Q: A lone histidine sits among acidic and hydrophobic residues in this site on an ANTAR domain-containing protein from Streptomyces.

The target is: MEKTQLQRALSSRIVIEQAKGILAERWNATPDAAYDALRTYARARRLRISDCARHIIDQTLDTDEIPHV

The starting nanobody is: QVQLVESGGGLVQAGDSLRLACAASGITENINIMGWFRQAPGKEREYIARISRSGSRTYYADSVKGRYTISRDNAKNTAYLQMNSLKPEDTANYYCAAADLRLPPYSPFGLSYWGQGTQVTVSS

A model of the two together, with the target as the first chain:
Amino acid sequence: MEKTQLQRALSSRIVIEQAKGILAERWNATPDAAYDALRTYARARRLRISDCARHIIDQTLDTDEIPHV
Amino acid sequence: QVQLVESGGGLVQAGDSLRLACAASGITENINIMGWFRQAPGKEREYIARISRSGSRTYYADSVKGRYTISRDNAKNTAYLQMNSLKPEDTANYYCAAADLRLPPYSPFGLSYWGQGTQVTVSS
């Protein structure tokens, strides 16, 4: 595996962790609760979680659209 | 499978107002952030305003802040740009753009679809 492909795989995980942190802070929730809400949102819409996470970081997904506890 | 069509451009005098509309059609269920850009001849495209899906979050470039207002009507899948106190330097082609959550945000702004533009010309 080339270094570039490994870096992309790590970047996808980092992006998801960053999005979890953003949501947890914004919602005053645990990271696990934020992840569950993000995953549920993505699956209901047949979206990749990593794409949703990238949209959250790029501020192109309105996090008010994501139902959460 | 989304088309964005801008309207409302035209020729106006300095100090006038205009309202642009951007109508989204097609499979719009995952359209989220919508935004406006402008490009004057010989200049780079400028990101001038954006609005979140709910309308709760907005951004304006300093060049238009206080004079332009972005809004949207999700029932009509339409974003609006109210432009007040227009100046000759506001003369540009104005473009609408939108993020589709089904598409990876690999473009420079995460925006997936772009309209063809509507011309605004402000004479002194």

How should I read the edits?

A: All structures and outcomes here are computed, with nothing measured experimentally. Each round edits the template, meaning the best nanobody so far. Numbering runs sequentially along each chain, not by an antibody scheme.

Q: What does N32V + R53K do? In CDR1, N32 touches target L61 and hydrogen-bonds to D62's backbone; in CDR2, R53 contacts target D62 and E65.

A: It scores level with the template, which stays. V32 only grazes target T60 and L61, while K53 keeps E65 and nears the like-charged R45. The lost D62 bonds seem dispensable.

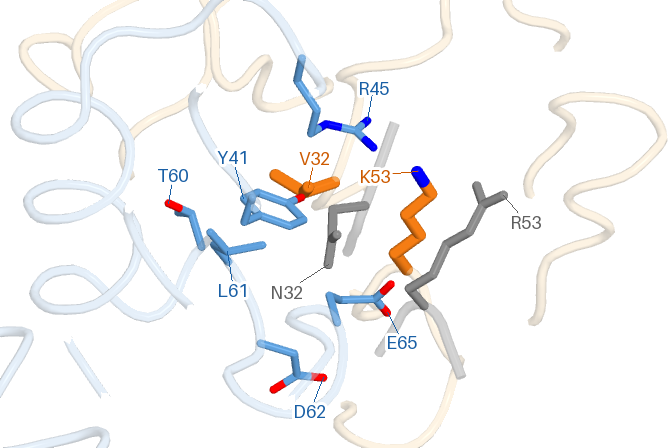
N32V + R53K near target L61, D62 and E65, with old side chains gray, new ones orange and target residues blue. In every panel, a dashed line is a polar contact in that particular model; the text counts only contacts that most of the models share.

Q: And R53I + R102K? R53 meets target D62 and E65, and CDR3's R102 rests against target L47.

A: This pair scores below the template. No reliable placement emerges, so contacts cannot explain the drop.

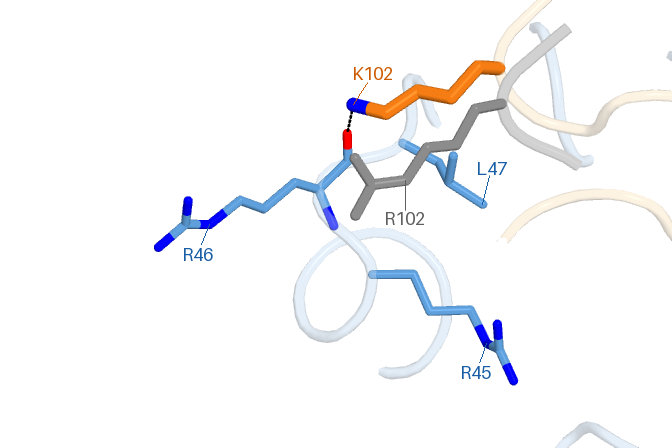
R102K beside target R45, R46 and L47.

Q: What about R53N + A99L + L103R? Besides those R53 contacts, A99 touches target T60, and L103's backbone hydrogen-bonds to the target histidine, H55.

A: The result falls far below the template. The binding geometry is uncertain, and no single edit can be blamed.

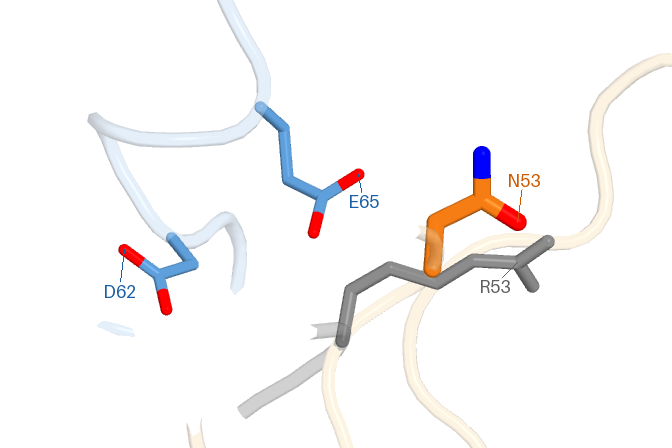
R53N beside target D62 and E65.

Q: How does I33V + R53L fare, with I33 against target T60 and R53 against D62 and E65?

A: It roughly ties and is not kept. V33 retains target T60 and L53 retains E65, suggesting that binder position 53 can do without its charge.

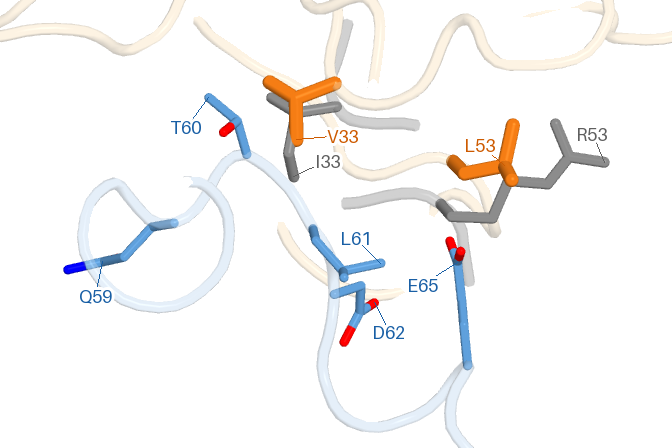
I33V + R53L near target T60, D62 and E65.

Q: And I33F + R57K + L103Y? I33 touches target T60, R57 sits near the like-charged target R26, and L103 bonds to target H55.

A: It scores far above the template and replaces it. F33 spreads across target Q59 through D62, K57 forms salt bridges with target D62 and D64, and Y103 keeps the backbone bond. Binder R50 also bonds to target Q59's backbone, and P104 meets target D51. Broader packing and better charge pairing plausibly help, though neither is isolated.

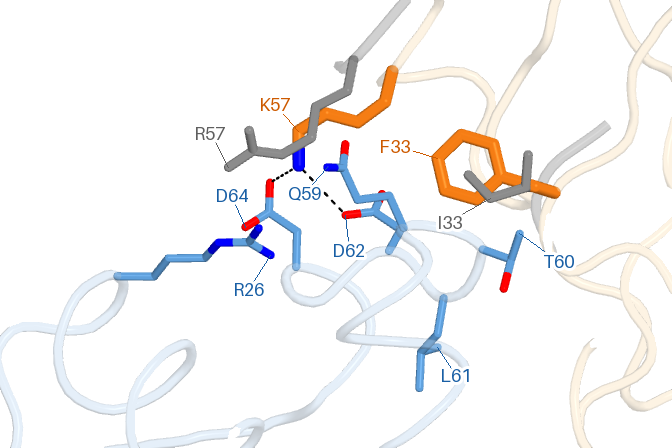
I33F + R57K near target T60, D62 and D64.

Q: What of N32G + S52T + R102T? N32 now contacts target T60, L61, D62 and E65; S52 touches D62, and R102 touches L47.

A: That lands far below the template. G32 has no stable contact, T102 only skims target L47 and D51, and T52 keeps D62. Binder L101 loses target Y41, and R53 nears target R45. Thinner packing at positions 32 and 102 may be responsible.

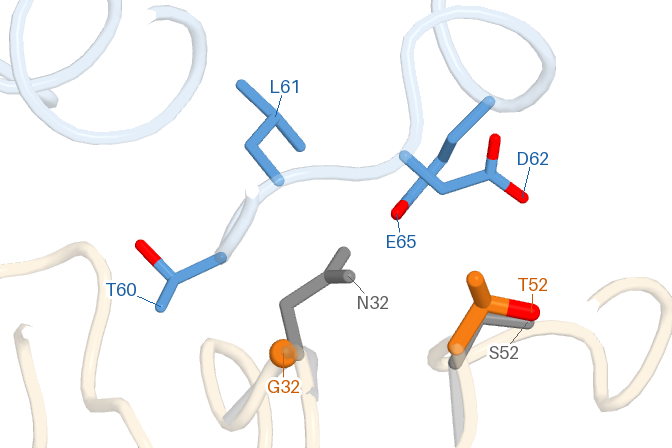
N32G + S52T near target L61, D62 and E65.

Q: And S56T + A99V, where S56 brushes target D62 and A99 lies against T60?

A: It scores above the template and is carried forward. T56 hydrogen-bonds to target D62 and V99 stays on T60, although binder N32, R50 and D100 lose contacts with target T60, Q59 and H55, respectively. Small branched side chains may fit these spots more snugly.

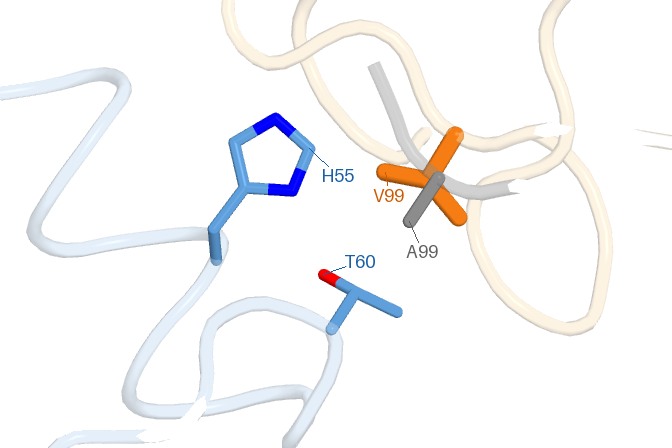
A99V beside target H55 and T60.

Q: What happens with N32E + P104V + Y106A? N32 contacts target L61 and E65, P104 touches D51, and Y106 touches T4 and R8.

A: The design scores below the template. E32 bonds to target D62's backbone but puts negative charge beside E65, a likely cost. V104 hardly reaches target D51 and R54, and A106 has no lasting contact.

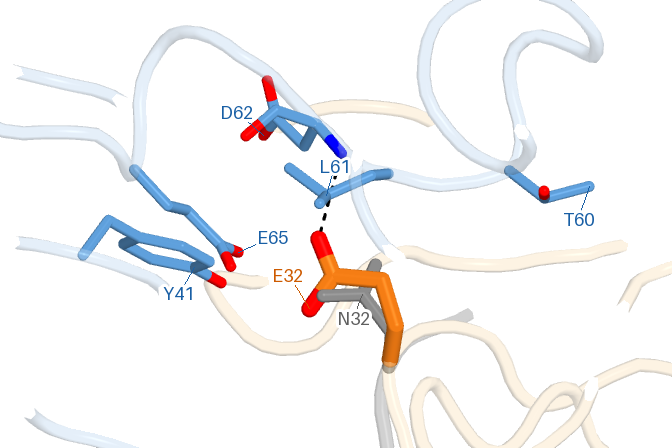
N32E beside target L61, D62 and E65.

Q: How about N30F + P104K? N30 hydrogen-bonds to target R45's backbone and touches L47; P104 rests on target D51.

A: Together they score far below the template. F30 keeps target L47 but loses the hydrogen bond, and K104 merely grazes D51 despite its opposite charge. Losing that bond or proline's rigidity could explain it.

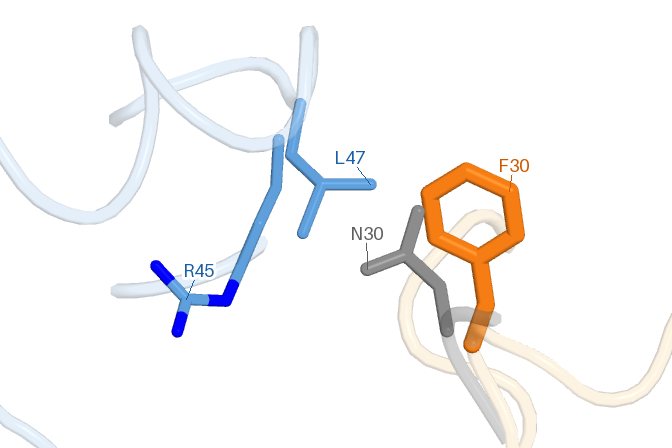
N30F beside target R45 and L47.

Q: And R50I + L101W? R50 brushes target Q59, while L101 nestles among target L47, H55 and L61.

A: It comes in far below the template, with no dependable pose. Tryptophan may be too bulky for leucine's niche, though R50I could contribute.

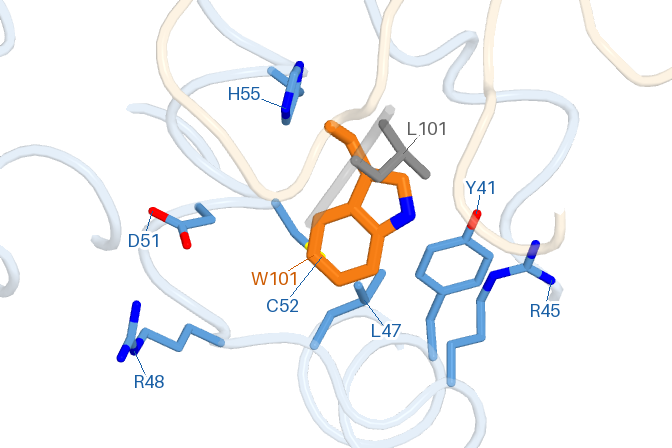
L101W laid onto the earlier design's pose, near target Y41, L47 and H55.

Q: What does K57R + P105R do? K57 pairs with target D62 and D64 near R26, and P105 lies against target R54, H55 and D58.

A: It scores far below the template. R57 keeps the D62 salt bridge but loses D64, and R105 only brushes D58. The backbone bond to target H55 shifts from binder Y103 to L101, hinting that CDR3 rearranges without that proline.

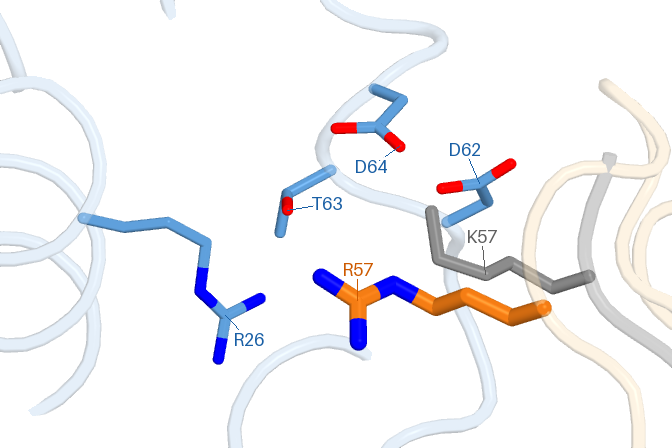
K57R beside target R26, D62 and D64.

Q: And R50F + L101P + Y103R? R50 skims target Q59, L101 touches L47, H55 and L61, and Y103's backbone bonds to H55.

A: This combination drops far below the template and cannot be placed with confidence. Proline might distort CDR3 and remove leucine's packing, but there are no contacts to confirm it.

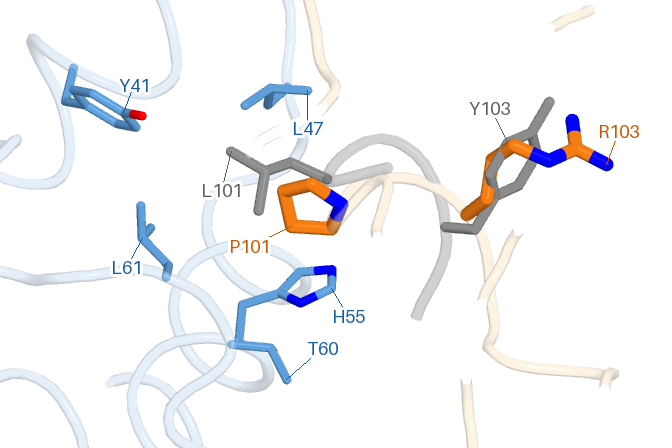
L101P + Y103R laid onto the earlier design's pose, near target L47, H55 and L61.

Q: What about N32Y + F33R + S107E? N32 contacts target L61 and E65, F33 touches T60, and S107 has no regular partner.

A: The score is far below the template's. R33 keeps target T60, bonds to Q59's backbone and pairs with D62, yet Y32 loses the E65 bond and E107 approaches target D58. Repulsion and the loss of F33's ring may outweigh the gains.

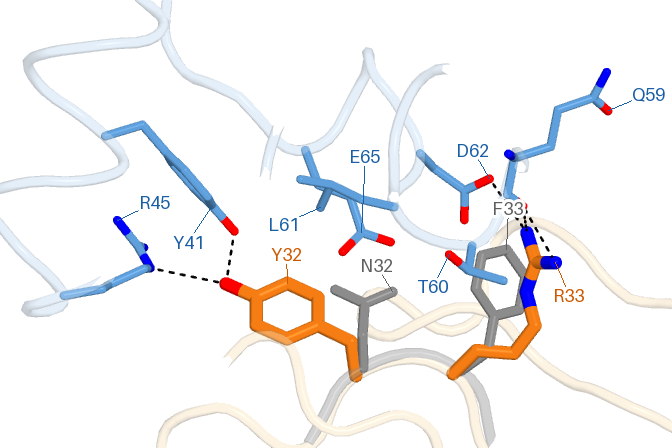
N32Y + F33R near target Q59, T60, D62 and E65.

Q: How does F33S + R53Q + P104Y do? F33 touches target T60, R53's backbone bonds to E65, and P104 meets D51.

A: It scores far below the template. S33 bonds to target T60's backbone, and Y104 reaches target Q7, D51, R54, H55 and D58. However, Q53 scarcely meets E65, and binder N30, N32 and P105 lose packing. The tyrosine may gain its contacts by displacing others.

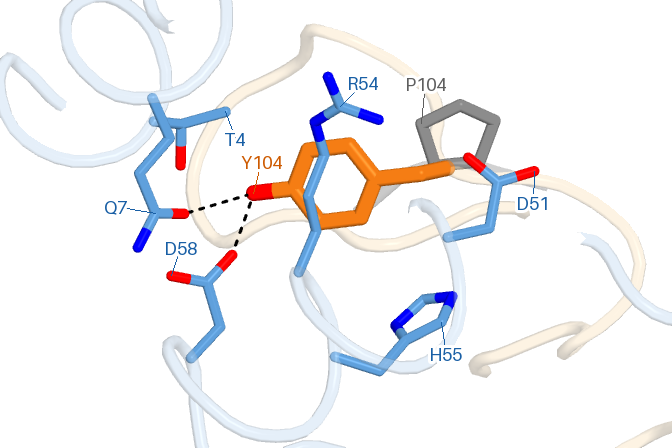
P104Y among target Q7, D51, R54, H55 and D58.

Q: And F33W + L101Y + Y106H? F33 sits on target T60, L101 on L47, H55 and L61, and Y106 on T4 and R8.

A: These score far below the template, leaving the pose unresolved. As with L101W, a large ring may crowd leucine's niche, though the accompanying edits cloud that inference.

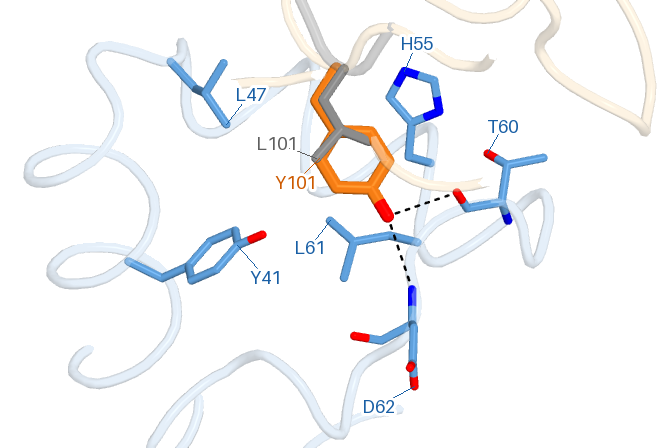
L101Y laid onto the earlier design's pose, near target L47, H55 and L61.

Q: What of I31V + S52T + Y106R? I31 has no consistent contact, S52 touches target D62, and Y106 touches target T4 and R8.

A: It scores above the template and takes its place. T52 stays on target D62, while V31 and R106 make no steady contact. Binder R50 regains its bond to target Q59, K57 adds packing against D62, and N32 loses L61. The benefit may be indirect, since the edited residues' own contacts do not explain it.

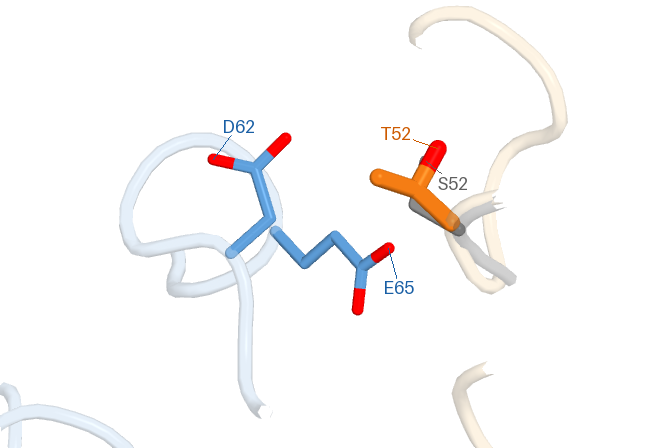
S52T beside target D62 and E65.

Q: Which design is best overall?

A: The one carrying I31V + I33F + S52T + S56T + R57K + A99V + L103Y + Y106R. It scores far above the start, with a confidently predicted interface.

Its sequence is: QVQLVESGGGLVQAGDSLRLACAASGITENVNFMGWFRQAPGKEREYIARITRSGTKTYYADSVKGRYTISRDNAKNTAYLQMNSLKPEDTANYYCAAVDLRYPPRSPFGLSYWGQGTQVTVSS

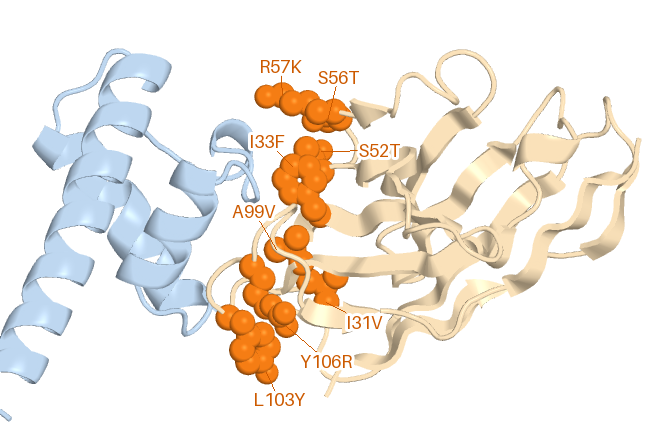
The final complex, with the target pale blue, the binder pale orange and side chains that differ from the start as orange spheres.

Q: So what does this target want from a binder?

A: The predictions favor a hydrophobic center: binder L101 among target Y41, L47, H55 and L61, with F33 and a compact V99 on target T60. Beside it, they favor lysine at binder position 57, pairing with target D62 and D64, and small polar residues at 52 and 56.

Hydrogen bonds line the modelled rim, from binder N30, R50 and N32 to target R45, Q59 and E65, respectively. In CDR3, R102 covers target L47, Y103's backbone holds target H55, and prolines 104 and 105 lie along the target helix.

The predictions disfavor designs that put large rings or proline at binder position 101, replace those CDR3 prolines, or set acids beside target D58 or E65. Because the edits come in groups, each of these preferences remains an inference.